Single mutations at the interface between an antibody Fv and a DUF1801 protein

The starting design was an antibody Fv that sat across loops and helices of a DUF1801 domain-containing protein from Gammaproteobacteria, touching it with all six CDRs.

Target sequence: MQGKDLRDLLEAHPDAKHHLSDANDYLVSYRFDTGTEVAFDPRTVKKCSVFLAKKPPAGLYHPDDLVIYEDDDEPSSALRRVSTKLASTRPLYRVRLKDPDLAKELLDWARLA

Starting design: VH: QVQLQESGPGLVKPSETLSLTCTVSGFTVSDNDWHWVRQAPGKGLEWLGVIYDTGTTNYNTPFTSRLTISVDTSKNQFSLKLSSVTAADTAVYYCARQYVSTLDHWGQGTLVTVSS VL: EIVLTQSPDFQSVTPKEKVTITCRASQSVERFLHWYQQKPDQSPKLLIKHASTLMSGIPSRFSGSGSGTDFTLTINSLEAEDAATYYCQQSYAEQVTFGQGTKLEIK

A model of the two together, with the target as the first chain:
């Protein structure tokens, strides 16, 4: 799925609001009513990825689509501009998404995590 | 239309390798995730493992030394090999497709009997 | 390993009555618990995903509830065709597990 599809899911989500964007839309962040933040590149053409503060349940990702950022890793310079929460979290997780149904389940989970 | 069909020998001798094939139609095998699940006579369902669209596998812990799941993209099939079988491996074997954390399509199952 | 324990193991039930089957997980699986129906000599069929989402084509007399460790499958007004074994399954951990099954028979 594309980054614009993930943006459309979050814009339609009753409990999510756009939070921040960087100057060139390199990353955008959304905040749920629970305070959870997620971030992604809305320009991604294929298999967009979402940054998450917690490891999702195994059934919501493929092993090859999970990236874990440890203490010394820097995932994106733009992340701090759109989410200080995510940028300061370690381990930090990024999940590549291949379809909207998986993305919807992952976002609903992330809201409550 | 997704259809899954298990095939292979119905009888396997102890200590030999059980080998099954799942033939898939309606989906491309290399674009989906595939499970094997078995059921001993009169018993419950036992998960064996999964092969993802990338070829990565994850096996149920007791089977890690005996189990191989693989894909043949040219035949649109995936397969199961279970080595060193005993009577405890007698079961109906099912192949299944994973979609968003669930097993939404199942084959009809094939009985494999391990007997001398 | 997450162990799923179903109750009861077996139940003989009268048509049109309400049936409740429970599944308890040894640790939280959040909402990542699913229910399957297996009729005699058939493969399992997915009924309910993610604790409470009814699959397309499944009769509305089936419902699911729960989260965390305690889950319930309910059949409101049982039909004769519902005689089957029912399994819960979790997808929260990397090791997939099933409950031991609950067999329903019709009187």
């Amino acid at each position: 799925m594309q980054g614009k599809d993930l943006r459309d899911l979050l814009e339609a989500h009753p409990d999510a609001k756009h939070h921040l964007s960087d100057a060139n839309d390199y990353l955008v962040s959304y905040r749920f009513d629970t305070g959870t933040e997620v971030a992604f590149d809305p320009r991604t053409v294929k298999k967009c990825s979402v940054f998450l503060a917690k490891k999702p349940p195994a059934g919501l990702y493929h092993p090859d689509d999970l990236v874990i950022y440890e203490d010394d890793d820097e995932p994106s310079s733009a992340l701090r501009r759109v989410s200080t929460k995510l940028a300061s979290t370690r381990p930090l997780y990024r999940v590549r998404l291949k379809d909207p149904d998986l993305a919807k389940e992952l976002l609903d989970w992330a809201r409550l995590a | 239309q997704v259809q899954l069909q298990e095939s292979g020998p119905g009888l396997v001798k102890p200590s030999e390798t059980l080998s099954l094939t799942c033939t898939v139609s309606g989906f491309t095998v290399s674009d989906n995730d595939w499970h094997w699940v078995r059921q001993a006579p009169g018993k419950g369902l036992e998960w064996l493992g999964v092969i993802y669209d990338t070829g990565t596998t994850n096996y149920n812990t007791p089977f890690t030394s005996r189990l191989t799941i693989s894909v043949d993209t040219s035949k649109n099939q995936f397969s199961l090999k279970l080595s060193s079988v005993t009577a405890a491996d007698t079961a109906v074997y099912y192949c299944a497709r994973q979609y968003v954390s669930t097993l939404d399509h199942w084959g009809q199952g094939t009985l494999v009997t391990v007997s001398s | 390993e997450i162990v799923l324990t179903q109750s009861p193991d077996f139940q003989s039930v009268t048509p049109k009555e309400k049936v409740t089957i429970t599944c308890r997980a040894s640790q939280s699986v959040e909402r990542f618990l699913h229910w399957y129906q297996q009729k005699p000599d058939q493969s399992p069929k997915l009924l309910i995903k993610h604790a409470s989402t009814l699959m397309s084509g499944i009769p509305s007399r089936f419902s699911g509830s729960g989260s965390g460790t305690d889950f319930t499958l309910t059949i409101n007004s049982l039909e004769a065709e519902d005689a089957a074994t029912y399994y819960c399954q979790q997808s929260y951990a990397e090791q997939v597990t099933f409950g031991q099954g609950t067999k329903l028979e019709i009187k």

Binder residues carry the prefix H: (heavy chain) or L: (light chain) and are numbered sequentially along each chain; unprefixed residues belong to the target. CDR-H1 and CDR-H2 met His62, Pro63, Asp64 and Lys98, while CDR-H3 lay against the helix bearing Asp101, Leu102 and Glu105. The light chain covered the loop from Pro57 to Leu60 and reached Glu105 and Trp109.

All structures were predicted, and every binding outcome was computed from them rather than measured. Each trial was compared with the parent sequence, the best design up to that point.

The first trial, H:p.Val100Asp, replaced a CDR-H3 valine that rested against Asp101, Leu102 and Glu105. The variant was expected to bind far more weakly than the parent sequence. It could not be placed reliably on the target, plausibly because the new carboxylate was repelled by the two acidic neighbours and suited the leucine poorly.

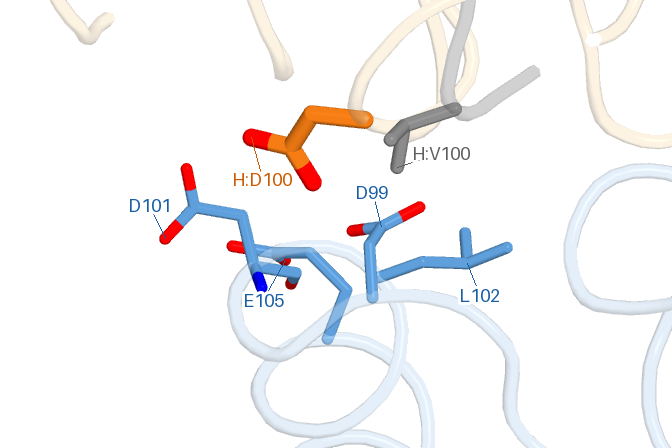
H:p.Val100Asp beside Asp99, Asp101, Leu102 and Glu105, with the old side chain gray, the new one orange and target residues blue. Here and below, any dashes link polar atoms that lie close in one sampled model; the text goes by what most predictions agree on, which may be fewer bonds.

In CDR-L1, L:p.Arg31Thr removed an arginine that formed a salt bridge with Glu105 and a hydrogen bond to its backbone. With this mutation, the binder was predicted to hold the target less firmly. Threonine made no lasting contact, and L:His50 no longer leaned on Glu105. A new salt bridge from L:Lys49 to Glu105 apparently did not make up for these losses.

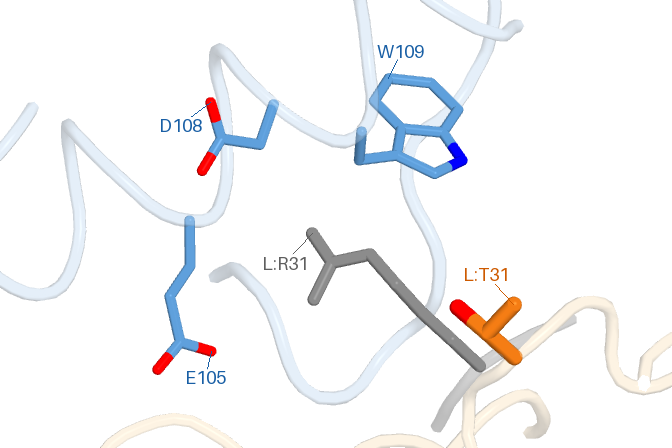
L:p.Arg31Thr with Glu105, Asp108 and Trp109.

L:p.Arg31His exchanged the same partner of Glu105 for histidine. This seemed to hurt predicted binding severely, and no dependable pose emerged. Histidine, like threonine, lacks the reach and steady positive charge of arginine, which may explain both losses, though not why this one was larger.

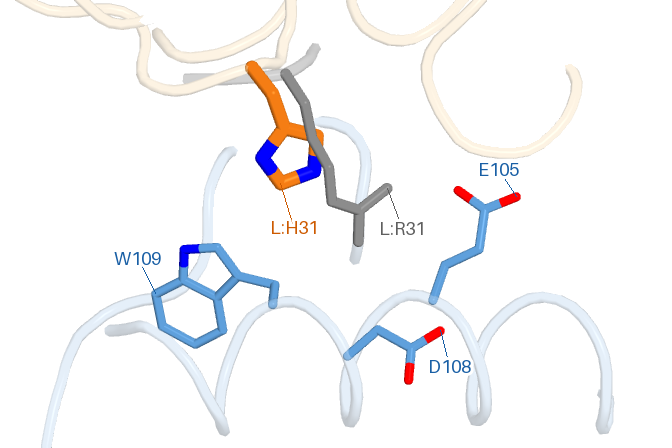
L:p.Arg31His with Glu105, Asp108 and Trp109.

H:p.Thr54Ser trimmed a methyl group from a CDR-H2 residue that touched Asp64 and hydrogen-bonded to it. The computed outcome was a binder likely tighter than the parent sequence, and the mutation was carried forward. Serine kept both interactions, so the hydroxyl seemed sufficient, but the contacts did not explain the gain.

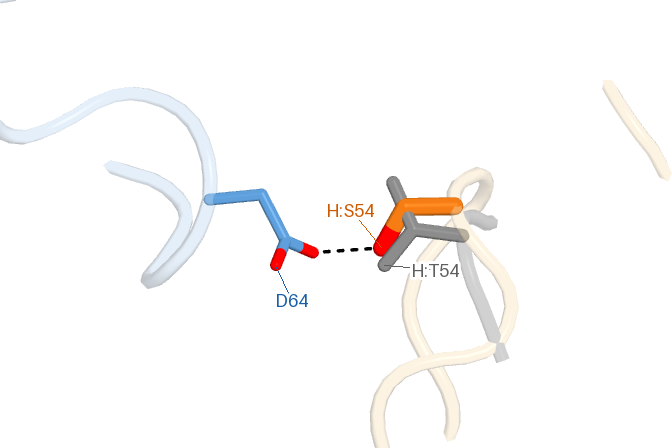
H:p.Thr54Ser with Asp64.

In CDR-H1, H:p.Asp33Asn neutralised an aspartate that lay against His62 and shared a hydrogen bond with it. The mutation appeared detrimental to modelled binding. Asparagine retained the hydrogen bond but lost the packing, suggesting that a carboxylate was the better partner for this histidine.

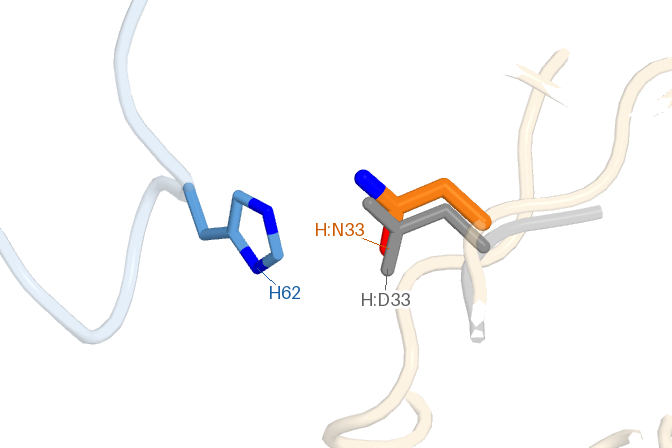
H:p.Asp33Asn with His62.

H:p.Tyr52Asn took away a CDR-H2 ring that covered His62 and Pro63. Against the parent sequence, it was predicted to lose heavily on binding. The variant found no trustworthy placement, probably because a small amide could not replace the broad surface that the ring offered these two residues.

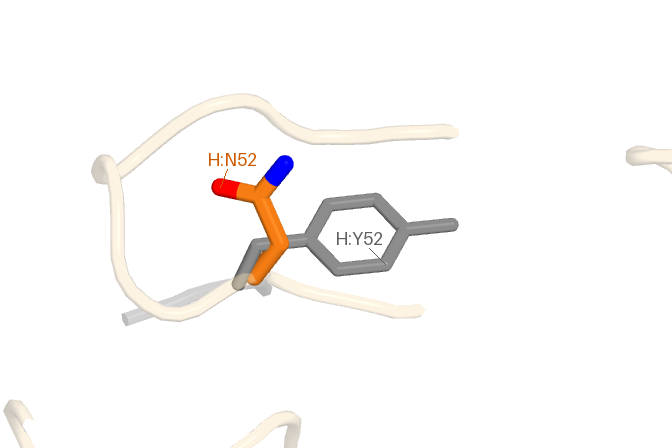
H:p.Tyr52Asn, with the old binder laid onto the new pose and no target residue near enough to draw.

L:p.Phe32Met altered a CDR-L1 residue in contact with Pro57, Leu60 and Trp109. The variant was expected to bind more tightly, and it became the parent sequence. Methionine kept Pro57 and Leu60, left Trp109 and gained Gly59. Elsewhere, Glu105 acquired a hydrogen bond from H:Ser101 and a salt bridge from L:Lys49. A flexible nonpolar chain may have followed the loop better than a rigid ring, letting nearby residues settle around Glu105.

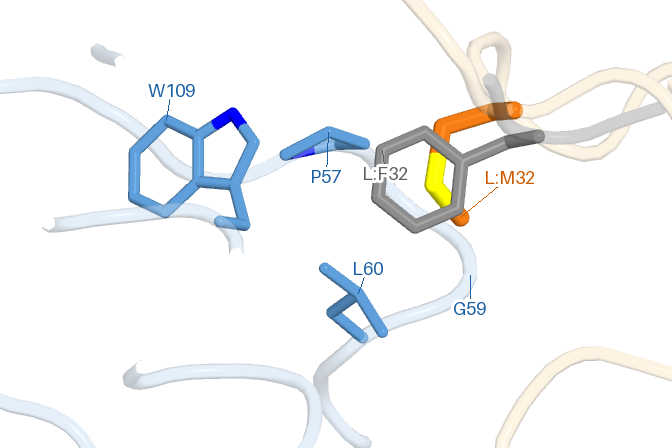
L:p.Phe32Met with Pro57, Gly59, Leu60 and Trp109.

L:p.Met32Trp then put an indole where methionine met Pro57, Gly59 and Leu60. With it, the modelled binder held the target far less firmly. Tryptophan touched Pro57, Leu60 and Trp109, as phenylalanine had, while H:Ser101 lost its bond to Glu105 and H:Thr56 lost contact with Pro63. The bulky ring probably shifted the binder enough to disturb the heavy chain.

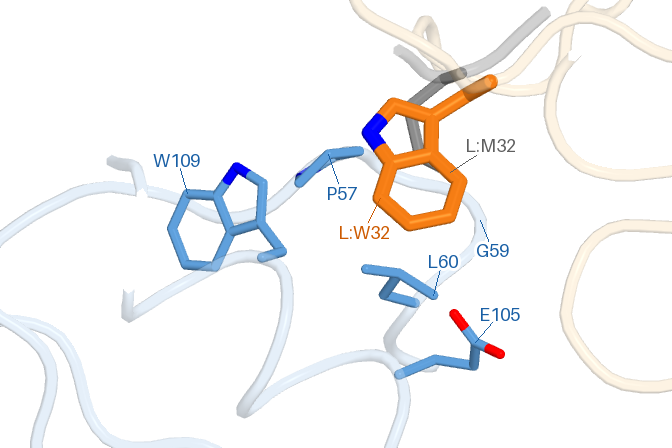
L:p.Met32Trp with Pro57, Gly59, Leu60, Glu105 and Trp109.

H:p.Val100Pro returned to the valine lying on Asp101, Leu102 and Glu105. It seemed to help predicted binding and was retained. Proline touched the same three residues, and the adjacent H:Tyr99 gained both packing and a hydrogen bond with Asp99. By restricting the backbone, proline may have held CDR-H3 in a favourable shape while remaining compact and nonpolar.

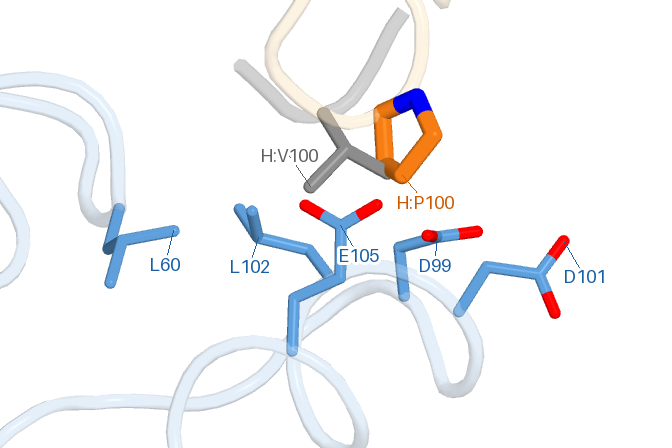
H:p.Val100Pro with Leu60, Asp99, Asp101, Leu102 and Glu105.

H:p.Tyr52Trp enlarged the ring over His62 and Pro63. The prediction was a binder on par with the parent sequence, which stayed unchanged. Tryptophan preserved both contacts, although H:Thr56 came away from Pro63. Taken with the asparagine trial, this suggested that an aromatic face mattered more than the particular ring.

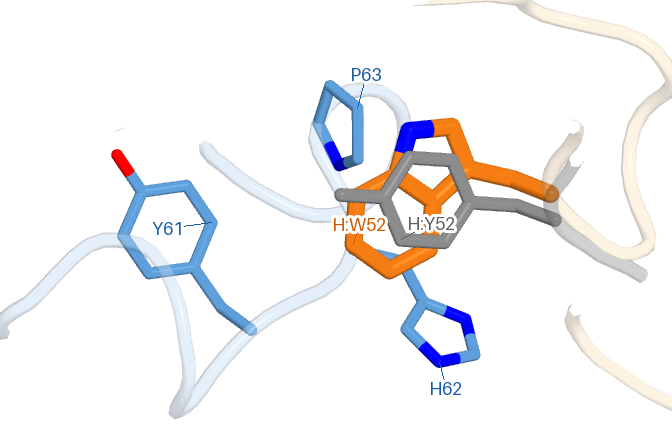
H:p.Tyr52Trp with Tyr61, His62 and Pro63.

H:p.Pro100Ile substituted a branched side chain for the proline against Asp101, Leu102 and Glu105. It appeared detrimental to computed binding. Isoleucine kept those contacts, but H:Tyr99 no longer nestled against Asp99 and Asp101, and H:Ser101 traded its bond to Glu105 for contact with Gly59. Hydrophobicity alone seemed insufficient to keep the neighbouring residues in place.

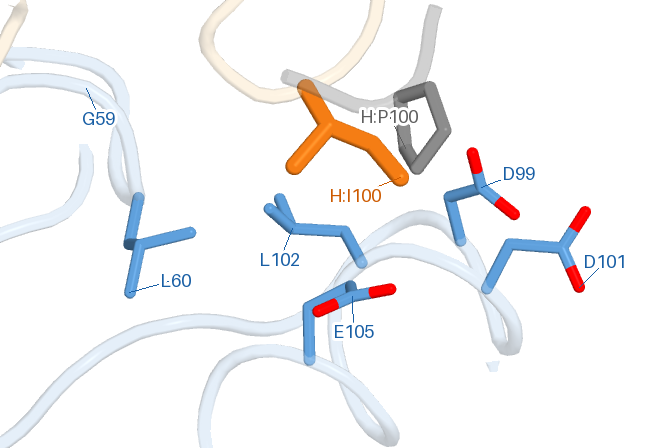
H:p.Pro100Ile with Gly59, Leu60, Asp99, Asp101, Leu102 and Glu105.

In CDR-H2, H:p.Thr56Lys replaced a threonine that touched Pro63 and hydrogen-bonded to Asp64. It likely tied with the parent sequence on predicted binding and was not kept. Lysine formed a salt bridge with Asp64 but gave up Pro63, and the two effects may have cancelled.

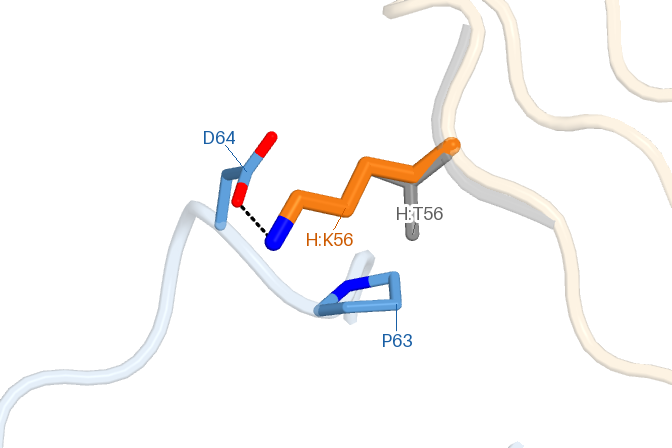
H:p.Thr56Lys with Pro63 and Asp64.

H:p.Pro100His introduced an imidazole where proline met Asp101, Leu102 and Glu105. The variant was expected to bind much more weakly than the parent sequence. Histidine maintained the packing and added hydrogen bonds to Asp99 and Glu105, and H:Ser101 reached Gly59. However, H:Tyr99 lost both interactions with Asp99, and H:Thr56 lost Pro63. The extra bonds apparently could not repay the cost of accommodating a larger, polar residue.

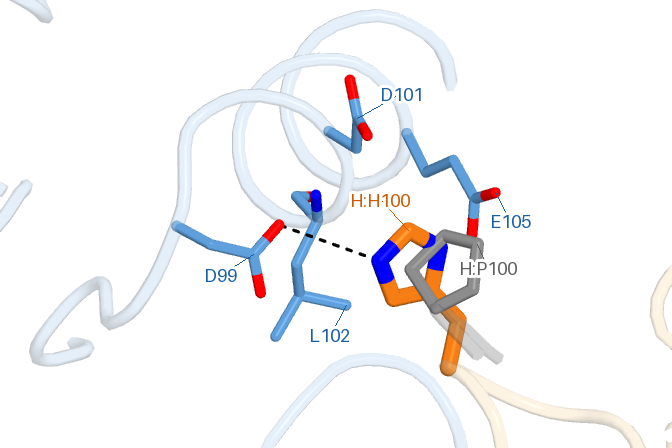
H:p.Pro100His with Asp99, Asp101, Leu102 and Glu105.

In CDR-L3, L:p.Tyr92Ile changed a residue that lay on Pro57 and made a backbone-to-backbone hydrogen bond with Ala58. With isoleucine, the binder was predicted to hold the target about as firmly, and tyrosine stayed. Both interactions survived, presumably because the bond needed no particular side chain and isoleucine could also cover the proline.

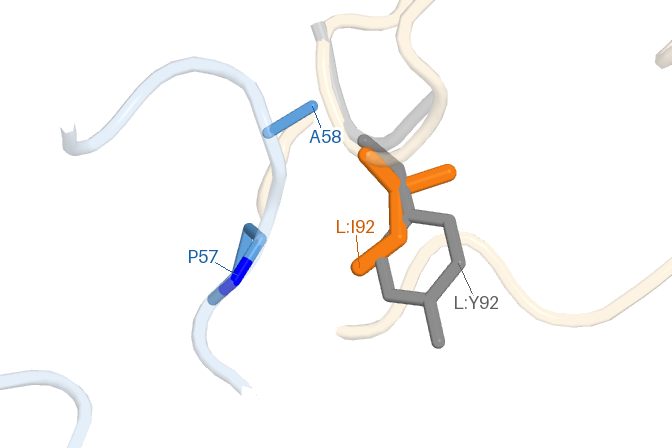
L:p.Tyr92Ile with Pro57 and Ala58.

L:p.Glu30Tyr replaced the CDR-L1 glutamate that hydrogen-bonded to Trp109. This seemed to hurt modelled binding greatly, leaving the position of the binder uncertain. Loss of a good hydrogen-bond acceptor or crowding by the new ring could have been responsible, and the trial could not separate the two.

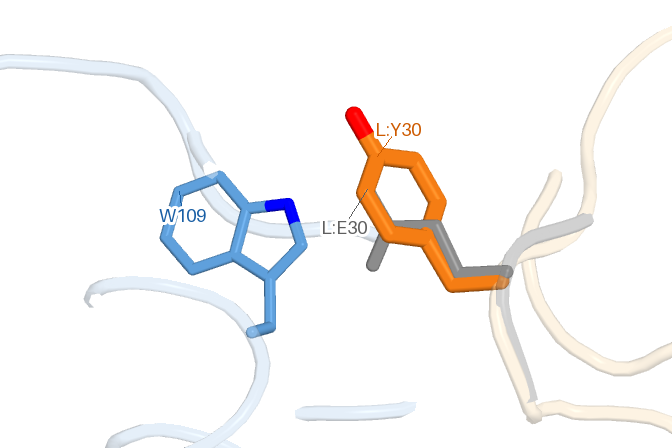
L:p.Glu30Tyr with Trp109, the old binder laid onto the new pose.

L:p.Glu94Pro altered a CDR-L3 glutamate resting on Ala58. Computed binding was roughly level with that of the parent sequence, so the mutation was not adopted. Proline also rested on Ala58, implying that this contact did not depend on charge.

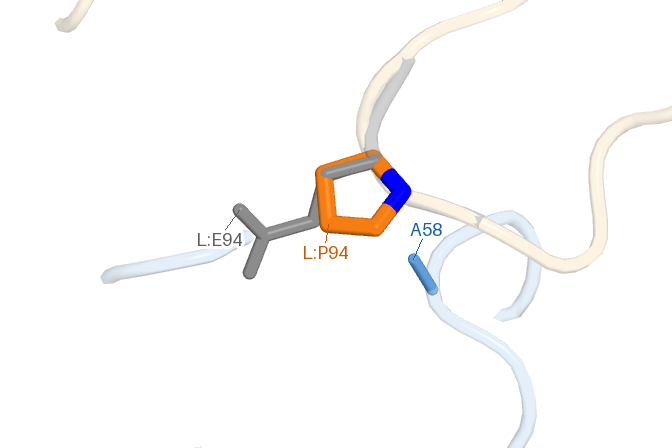
L:p.Glu94Pro with Ala58.

Next to it, L:p.Ala93Phe enlarged an alanine that only grazed Ala58. The mutation appeared inconsequential for predicted binding and was left out. Phenylalanine likewise just brushed Ala58, so its ring probably added little to the interface.

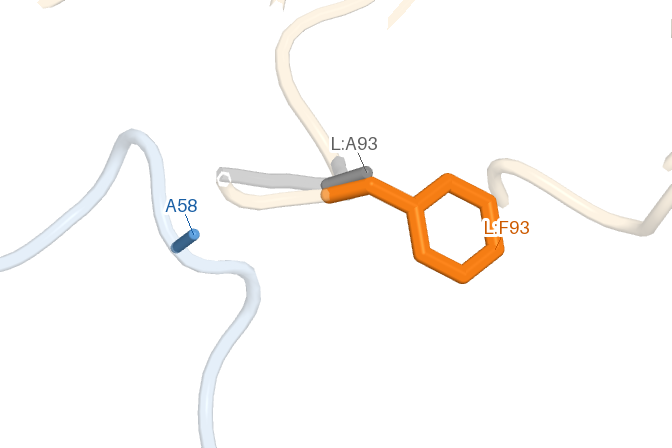
L:p.Ala93Phe with Ala58.

The best design overall carried H:p.Thr54Ser + H:p.Val100Pro + L:p.Phe32Met. Its interface was modelled with confidence, and its predicted binding was far better than that of the starting design.

Final design: VH: QVQLQESGPGLVKPSETLSLTCTVSGFTVSDNDWHWVRQAPGKGLEWLGVIYDSGTTNYNTPFTSRLTISVDTSKNQFSLKLSSVTAADTAVYYCARQYPSTLDHWGQGTLVTVSS VL: EIVLTQSPDFQSVTPKEKVTITCRASQSVERMLHWYQQKPDQSPKLLIKHASTLMSGIPSRFSGSGSGTDFTLTINSLEAEDAATYYCQQSYAEQVTFGQGTKLEIK

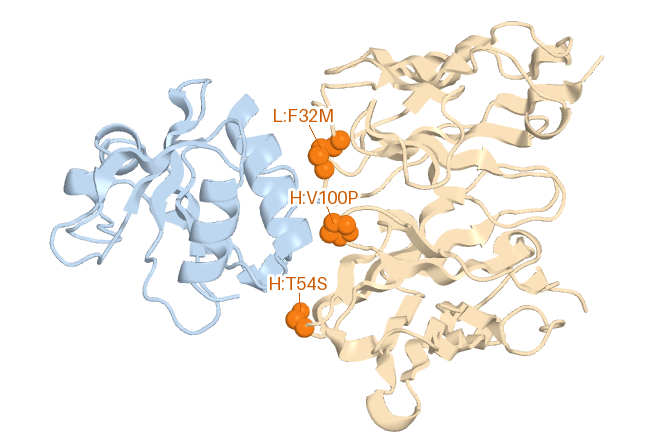
The whole final complex, with the target pale blue, the binder pale orange and the side chains that differ from the start as orange spheres.

Against this target, the predictions favoured nonpolar side chains of modest size at two positions: proline at H:100, against Asp101, Leu102 and Glu105, and methionine at L:32, against Pro57, Gly59 and Leu60. Each came with new polar contacts from other binder residues to the acidic Asp99 or Glu105. Around His62, Pro63 and Asp64, they favoured aspartate at H:33, an aromatic ring at H:52 and serine at H:54. They also supported keeping L:Glu30 for Trp109. L:Arg31 was preferred in the starting design, although in the final model the salt bridge to Glu105 came from the framework residue L:Lys49.

Positions H:56 and L:92 to L:94 each tolerated the one substitution tried. The changes the predictions most strongly disfavoured were aspartate or histidine at H:100, a small amide at H:52, and tyrosine, histidine or tryptophan at L:30, L:31 and L:32 respectively. Overall, they favoured side chains that fitted without disturbing their neighbours over those that merely added bulk or hydrogen bonds.